Mutating a nanobody against a SiaC family phosphoprotein

The starting design is a 122-residue nanobody that sits on a mostly helical face of its target, a SiaC family regulatory phosphoprotein domain-containing protein from Cytophagales. However plausible they seem, the structures and binding effects described here are computed, and none has been measured.

Target sequence: MNSLYIDKETYTPFIHFNTTNNHFQISGESSSEDSNNFYNPVLTWLDNYLANDRRSIKFDIYISYYNTHSSQVVFQILDKMNSHAMKQHVSVDVNWHVGILDVDMKEDGEDFKEDFTALKFNILETQEA

Starting nanobody: QVQLQESGGGLVQPGGSLRLSCSASGSVFYIRSYGWYRQALGKQRELVANIRRNGRTKYIDSVKGRFTISRDNAKNMVYLQMNSLKPEDTAVYFCNAVVFRASSSSRKEDYWGQGTQVTVSS

Co-folded model of the target and the binder:
């Protein structure tokens, strides 16, 4: 199955789900009001991929901001990863990267960590400069 | 966006048992936790039991060992099994659901049922 690659745009993040090494990445801002059209192909791709792959996954998430609908899609993605880890007995390492001053994104990361206990969920704080 | 409906309340003698049920409908996928709360006449509403998405449960001390919260995700149901009931358990019991929202919105969303009366008396 081919990797999923989507360039970053003004209101939508960079997405690279690399099937060669199972390294998945989402990076940037997710603020489009048309989030369904952007994310539906991503969710479909993920469902198809996870149905057939049994290797460990490393998932790096660098979301600087997301609107309400995008946050719900992130919840859906993490739920799919959590279910995959449970059902296939594979390691899914999720790195949630937040700026040290980003209290809101840190709080969301803590909520996700608590909700999705089959994931190895790490909250990684970064400082600019 | 979430509707909750309780059932199973009633009158029971001390030492008896009741099972409360709560049916959830609407945007149930994003529910992080369910809870049962109770409010006795003239008192504030208090948490009785909580169950999180991962199955982790929490109880107040006065009901530990007597009450069991459980959930059936396929049916979107949450239950409270109440055994060894005492007169002090008499209250209106409410089902609660906490829904995920991004923290940037600055609000948590709770949804409540209408309540079901439980009365424990001889």
């Amino acid at each position: 199955m081919n990797s999923l690659y989507i360039d970053k745009e003004t209101y939508t993040p960079f997405i690279h789900f690399n099937t060669t090494n199972n390294h998945f990445q989402i990076s940037g801002e997710s603020s489009s009001e048309d989030s369904n059209n952007f994310y539906n192909p991503v969710l479909t791709w993920l469902d198809n991929y996870l149905a057939n792959d049994r290797r460990s996954i490393k998932f790096d998430i660098y979301i600087s901001y997301y609107n309400t609908h995008s946050s719900q899609v992130v919840f859906q993605i993490l739920d799919k990863m959590n279910s995959h880890a449970m059902k296939q007995h594979v390691s899914v390492d999720v790195n949630w990267h937040v700026g040290i001053l980003d209290v809101d994104m840190k709080e969301d990361g803590e909520d996700f960590k608590e909700d999705f206990t089959a994931l190895k969920f790490n909250i990684l704080e970064t400082q600019e400069a | 966006q979430v509707q909750l409906q309780e059932s199973g309340g009633g009158l029971v003698q001390p030492g008896g048992s009741l099972r409360l049920s709560c049916s959830a409908s609407g945007s149930v996928f994003y529910i992080r936790s369910y809870g049962w709360y109770r409010q006795a006449l003239g008192k504030q509403r208090e948490l009785v039991a909580n169950i999180r998405r991962n199955g982790r449960t929490k109880y107040i001390d006065s009901v530990k060992g007597r009450f069991t919260i459980s959930r059936d995700n396929a049916k979107n149901m949450v239950y409270l099994q109440m055994n060894s009931l005492k007169p002090e358990d008499t209250a209106v019991y409410f089902c609660n659901a906490v829904v995920f929202r991004a923290s940037s919105s600055s609000r948590k969303e709770d949804y409540w049922g209408q309540g079901t009366q439980v009365t424990v008396s001889s």

Numbering runs sequentially along each chain, without an antibody scheme. The nanobody's F29 and Y30 in CDR1, R53 in CDR2 and F100 in CDR3 gather around target F75. Acidic residues line the site: binder R53 forms a salt bridge with target D79, binder R32 with target D111, E114 and D115, and binder R52 with target E114. Further along CDR3, S103 hydrogen-bonds to target D108.

1. Q: What does R53S+D110N do to the starting design? A: The pair is predicted to weaken binding greatly. Binder R53 lies against target F75 and pairs with D79, while binder D110 has no steady partner on the target. Serine lacks arginine's reach and charge, making R53S the likelier cause, but the mutations come together and the variant cannot be placed reliably. The starting sequence remains the working design.

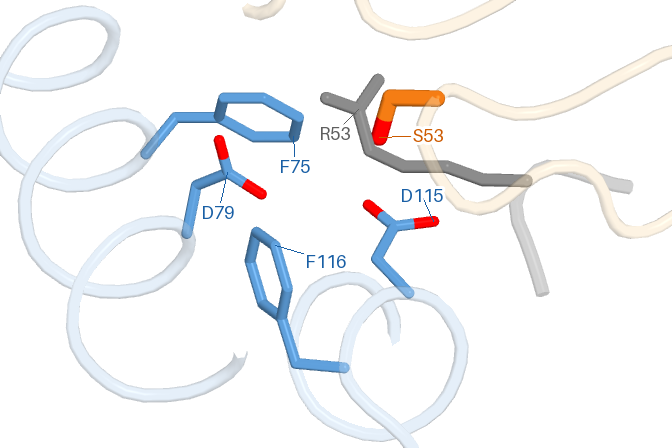
R53S is shown with the old side chain in gray, the new one in orange, and target F75, D79, D115 and F116 in blue. Throughout, dashed lines are the polar contacts of just the one model drawn; the text follows the consensus of the predictions, so the two can differ.

2. Q: What about reversing the charge there with R53E? A: Predicted affinity is far lower, and the mutation is dropped. No dependable pose emerges, but in the old arrangement the glutamate would face target D79, turning attraction into repulsion. Together with the serine variant, this suggests that position 53 needs a long, positive side chain.

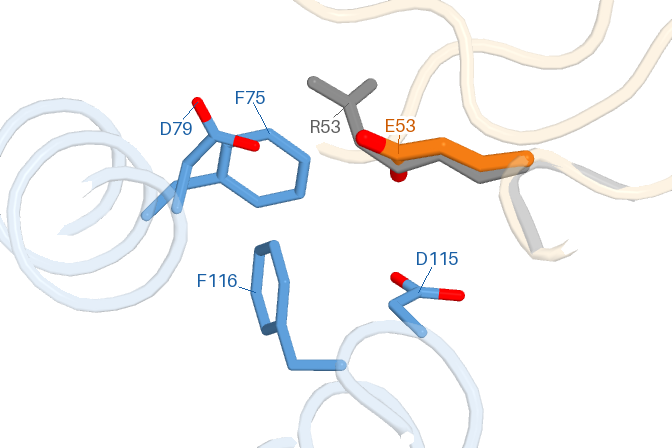
R53E is laid onto the earlier design's pose, beside target F75, D79, D115 and F116.

3. Q: How does F29Y in CDR1 fare? A: The modelled interface improves. The binder's phenylalanine rests against target F75, Q76 and D79. Tyrosine keeps the ring on F75 and Q76 and adds a hydrogen bond to D79. Its hydroxyl probably suits this spot because a nonpolar surface ends here in a carboxylate, which favors a hydrogen-bond donor. F29Y joins the working design.

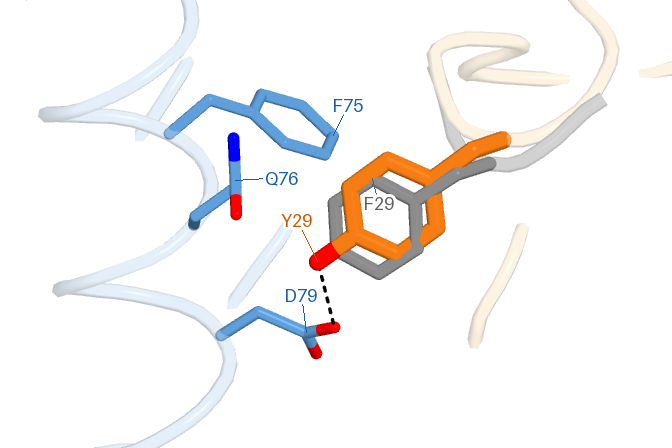
F29Y appears with target F75, Q76 and D79.

4. Q: What happens with Y29H+S103T? A: This variant is predicted to destabilize the complex severely and is set aside. Histidine is shorter than tyrosine and may not span target F75, Q76 and D79. Threonine adds a methyl group where binder S103 nestles against target D104 and hydrogen-bonds to E107 and D108. Lost reach or added crowding could be responsible, but the new pose is uncertain and neither mutation is tested alone.

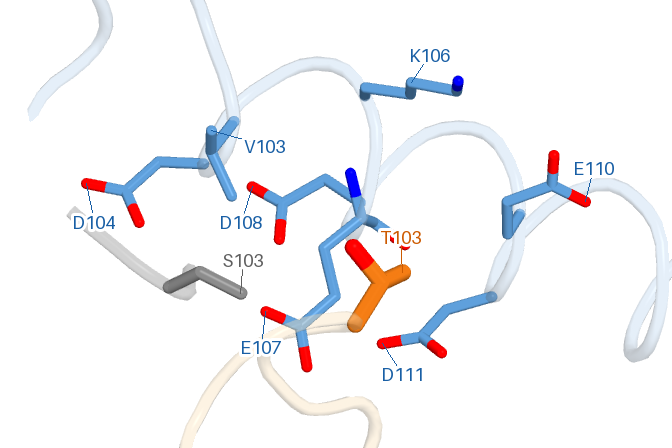
S103T is overlaid on the earlier pose, among target residues including D104, E107 and D108.

5. Q: What is the effect of F100L in CDR3? A: It is predicted to be very harmful, so F100 stays. The binder's ring fits against target S71, F75 and F112, whereas the leucine variant has no trustworthy placement. Leucine is also hydrophobic, which suggests that this patch calls for the size and flat face of an aromatic ring.

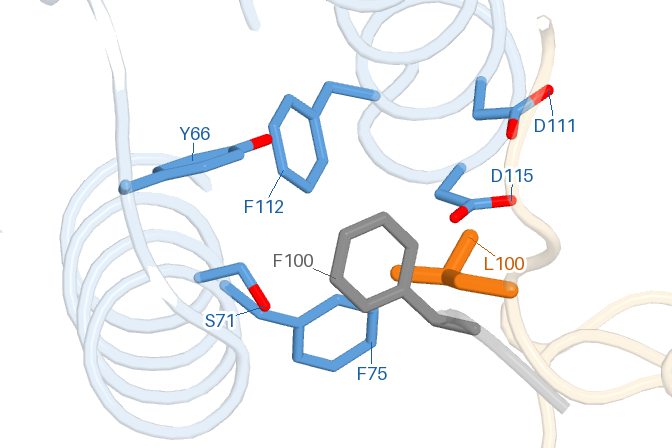
F100L is placed on the earlier pose, with target residues including S71, F75 and F112.

6. Q: How does the design respond to V99P+R101G? A: The modelled interface deteriorates, and the pair is not kept. Binder position 99 makes no lasting target contact as either residue. Binder R101 only grazes target D108, and glycine brushes Y66, S71 and D108. Elsewhere, binder R52 gains bonds to target D111 and binder N54 to the backbone of target E114. However, binder R32 loses its salt bridge to target E114 and its packing against D115, and binder Y29 comes off target Q76. Proline restricts a backbone and glycine loosens it, so a change in CDR3 shape may be spreading across the interface.

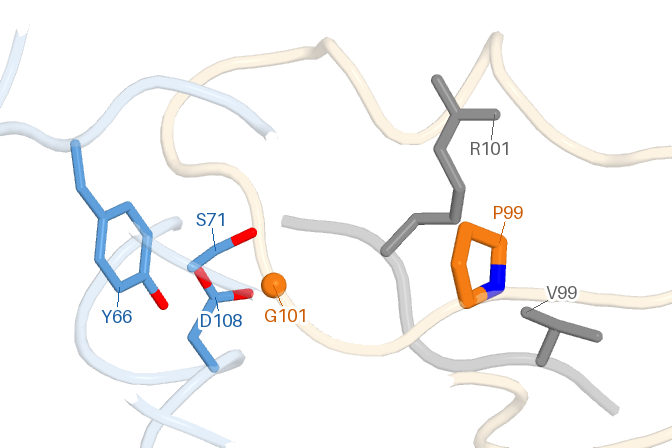
V99P+R101G is shown with target Y66, S71 and D108.

7. Q: Where does R53S+A102L lead? A: To much lower predicted affinity, leaving the working design as it is. Serine again removes the arginine that meets target F75 and D79, while leucine adds bulk where binder A102 touches target Y66. There is no reliable pose to inspect. The result fits the other replacements of R53, although the leucine may contribute.

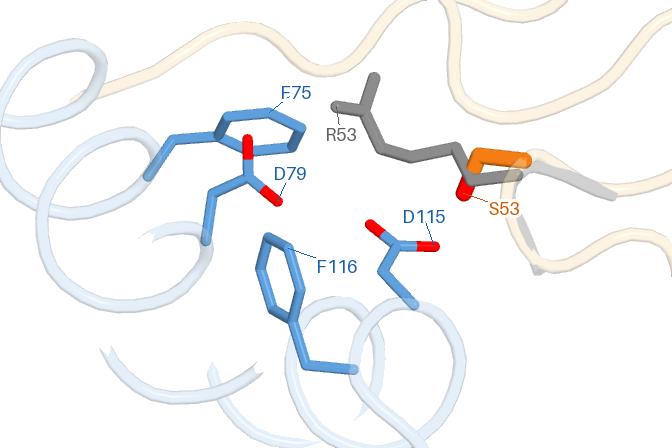
R53S is superimposed on the earlier pose, near target F75, D79, D115 and F116.

8. Q: What comes of R52Y+V99P? A: The pair is predicted to strengthen binding. The contacts do not explain why: binder R52 leans on target E114 and forms salt bridges with E114 and D115, whereas Y52 has no steady target contact, and neither does V99 or P99. An effect on loop shape is possible, but neither mutation can take the credit alone. Both are carried forward, making the working design F29Y+R52Y+V99P.

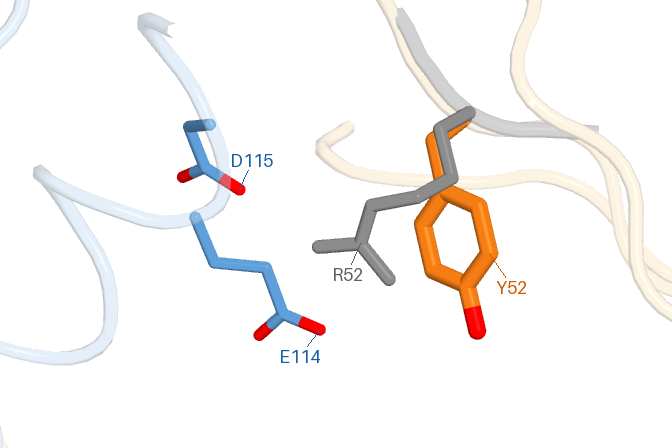
R52Y appears alongside target E114 and D115.

9. Q: What does A102L+K108R do in CDR3? A: Predicted affinity is lower, and neither mutation is adopted. Binder A102 only skims target Y66, S71 and D108, and binder K108 has no regular partner. In the variant, L102 makes a backbone hydrogen bond to target S71, and R108 forms salt bridges with target E107, D108 and D111. The pose also shifts: target D115 passes from binder R32 to R53, and binder N54 trades its hydrogen bond to target T117 for one to the E114 backbone. The rearrangement apparently costs more than the new bonds repay.

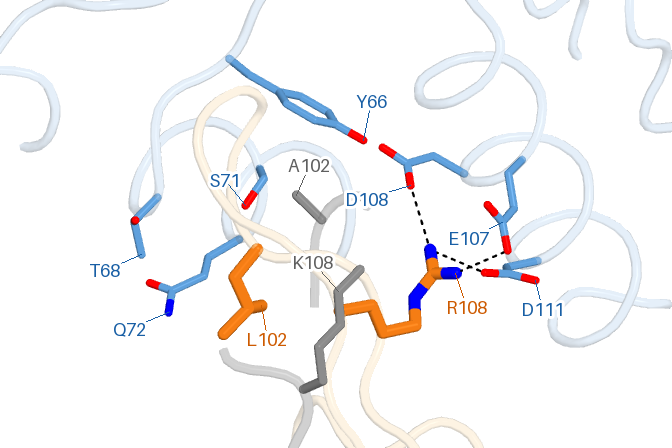
A102L+K108R is shown with target residues including S71, E107, D108 and D111.

10. Q: How does S103A fare? A: It is predicted to be harmless, with about the same modelled affinity. Alanine gives up the serine's side-chain hydrogen bonds to target E107 and D108, but still sits against D104 and E107 and keeps the backbone hydrogen bond to D108. Small size and backbone placement therefore seem to matter more than the hydroxyl. With no clear gain, the working design keeps S103.

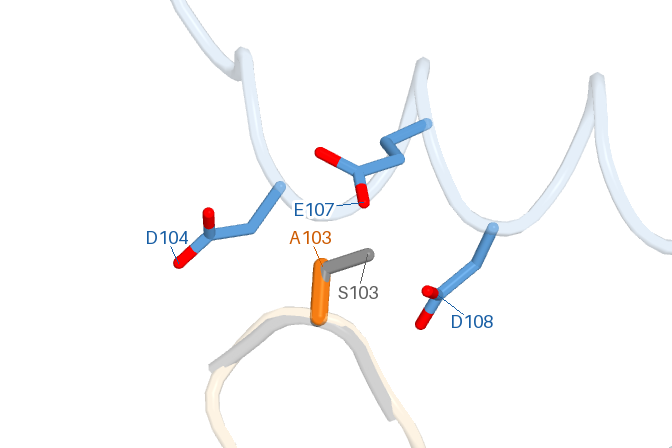
S103A is seen next to target D104, E107 and D108.

11. Q: What happens when the mutations are R101G+A102L? A: They are predicted to destabilize the complex and are left behind. Both binder positions touch the target only lightly, before and after, but the pose moves. Binder R53 picks up target D115, and binder N54 bonds to the backbone of target E114. Meanwhile binder R32 loses its salt bridge to E114 and its packing against D115, and binder Y29 leaves target Q76. These losses match variant 6, which also carries R101G, and may explain the decline.

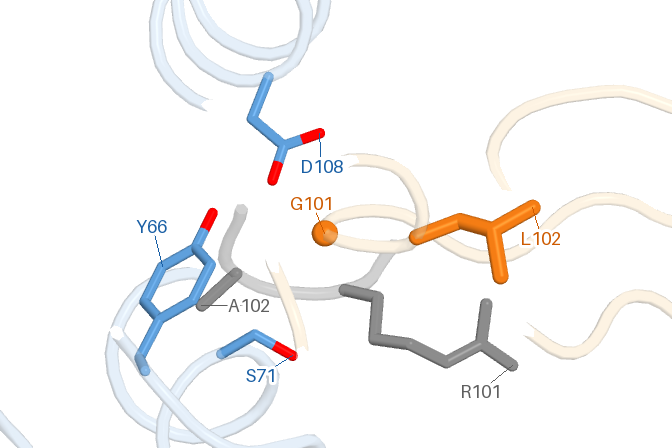
R101G+A102L is shown with the old binder laid onto the new pose, near target Y66, S71 and D108.

12. Q: And R101G by itself? A: The modelled interface deteriorates sharply, so R101 is retained. Locally, a faint contact with target D108 becomes faint contacts with Y66, S71 and D108. The nanobody shifts, though, and its R32 loses salt bridges to target E114 and D115, which new contacts from binder N54, F100 and S104 do not appear to offset. R101 may help hold CDR3 in shape. The penalty is smaller in variants 6 and 11, so its size seems to depend on the surrounding sequence.

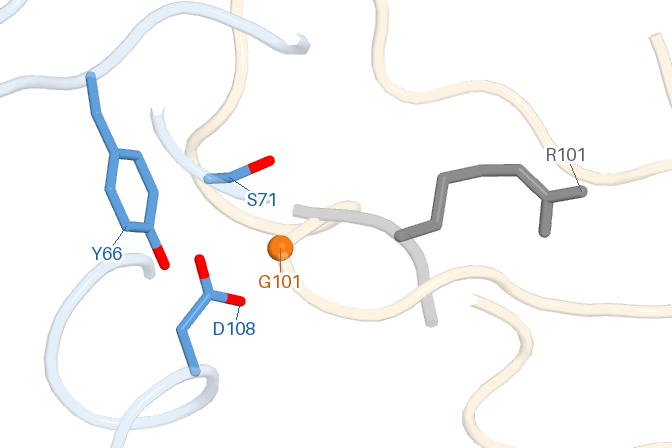
R101G appears with target Y66, S71 and D108.

13. Q: What does K108R do alone? A: It is predicted to weaken binding drastically, and the lysine stays. Binder K108 has no consistent target contact and the variant cannot be positioned with confidence, so contacts offer no explanation. The charge is unchanged, and the salt bridges that R108 makes in variant 9 cannot be assumed to form without A102L.

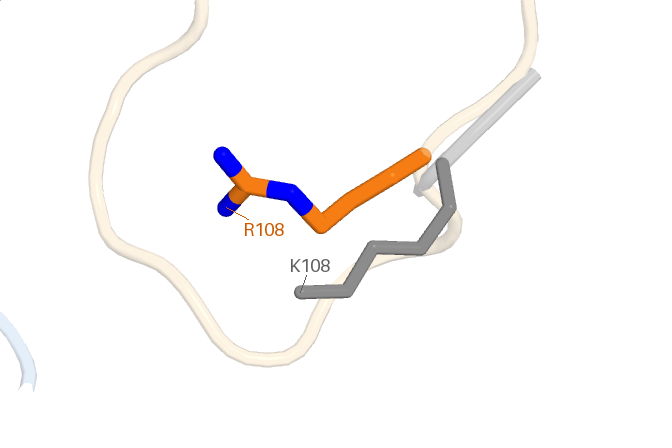
K108R is laid onto the earlier pose, with no target residue close enough to be drawn.

14. Q: What is the effect of R101G+S103D? A: Predicted affinity is far lower, and the variant is discarded. Its pose is unresolved, but aspartate would bring a negative charge to where binder S103 meets target D104, E107 and D108. Repulsion is plausible but unproven, because R101G carries a large penalty even alone.

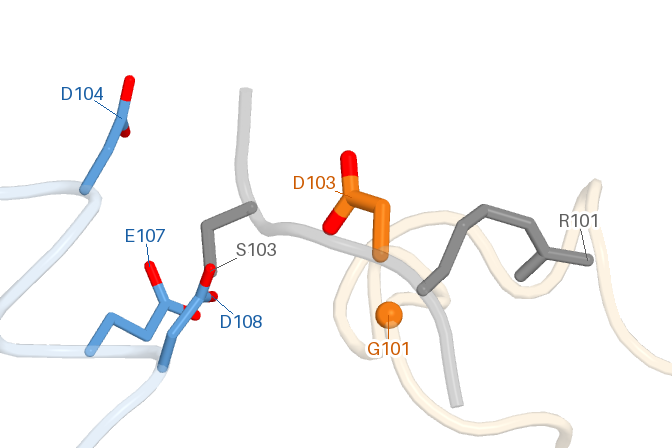
R101G+S103D is overlaid on the earlier pose, beside target D104, E107 and D108.

15. Q: How does the design respond to R32N+F100V? A: The combination is predicted to be very harmful and is not taken up. Asparagine cannot reproduce the salt bridges from binder R32 to target D111, E114 and D115. Valine is much smaller than the ring that binder F100 sets against target S71, F75 and F112. No convincing pose is found, and the effects cannot be separated, although F100L suggests that losing the ring could be enough.

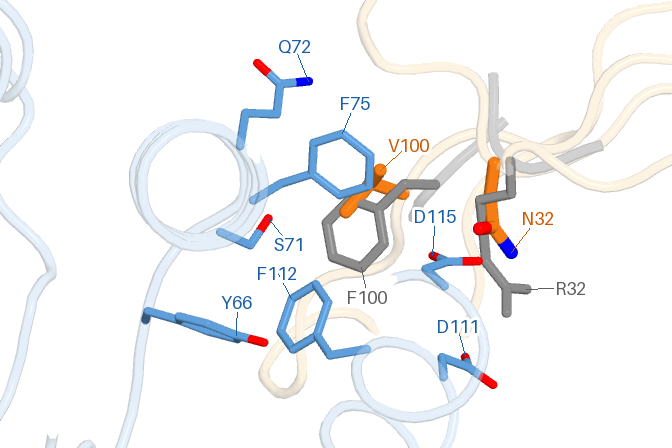
R32N+F100V is shown with target residues including S71, F75, D111, F112 and D115.

The best design overall is F29Y+R52Y+V99P, from variant 8. Its predicted affinity is far higher than that of the starting nanobody, and its interface is modelled with moderate confidence.

Final nanobody: QVQLQESGGGLVQPGGSLRLSCSASGSVYYIRSYGWYRQALGKQRELVANIYRNGRTKYIDSVKGRFTISRDNAKNMVYLQMNSLKPEDTAVYFCNAVPFRASSSSRKEDYWGQGTQVTVSS

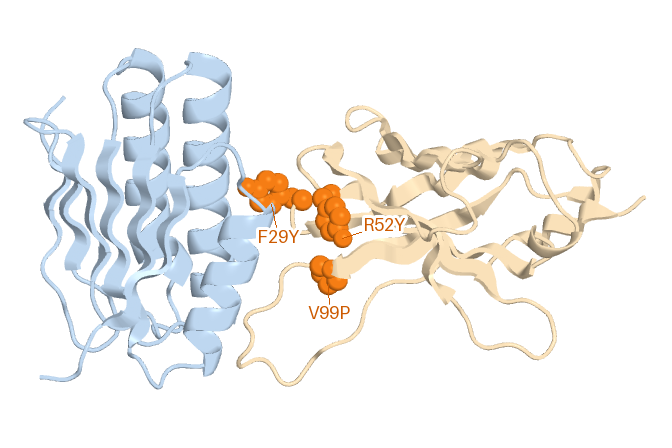
The whole final complex has the target in pale blue, the binder in pale orange, and the side chains of F29Y+R52Y+V99P as orange spheres.

For this target, the predictions favor aromatic rings around its F75 and positive side chains facing the neighboring acids. Binder Y29 and Y30 combine ring packing with hydrogen bonds to target D79 and Q76, respectively, while binder F100 covers target S71, F75 and F112. Arginine suits binder position 53, opposite target D79, and apparently position 32, opposite target D111, E114 and D115. At the edges, binder N54 hydrogen-bonds to target T117, and binder position 103 accepts a small serine or alanine. Binder Y52 and P99 are favored as a pair, although neither steadily touches the target.

The predictions argue against removing or reversing the charge of binder R53, replacing F100 with a smaller aliphatic residue, and introducing R101G or K108R. Larger residues at binder positions 102 and 103 are suspect, though tested only in combinations. Above all, the predictions favor preserving the pose: every variant that loosens the hold of binder R32 on the target's acidic patch has lower predicted affinity, despite gaining contacts elsewhere.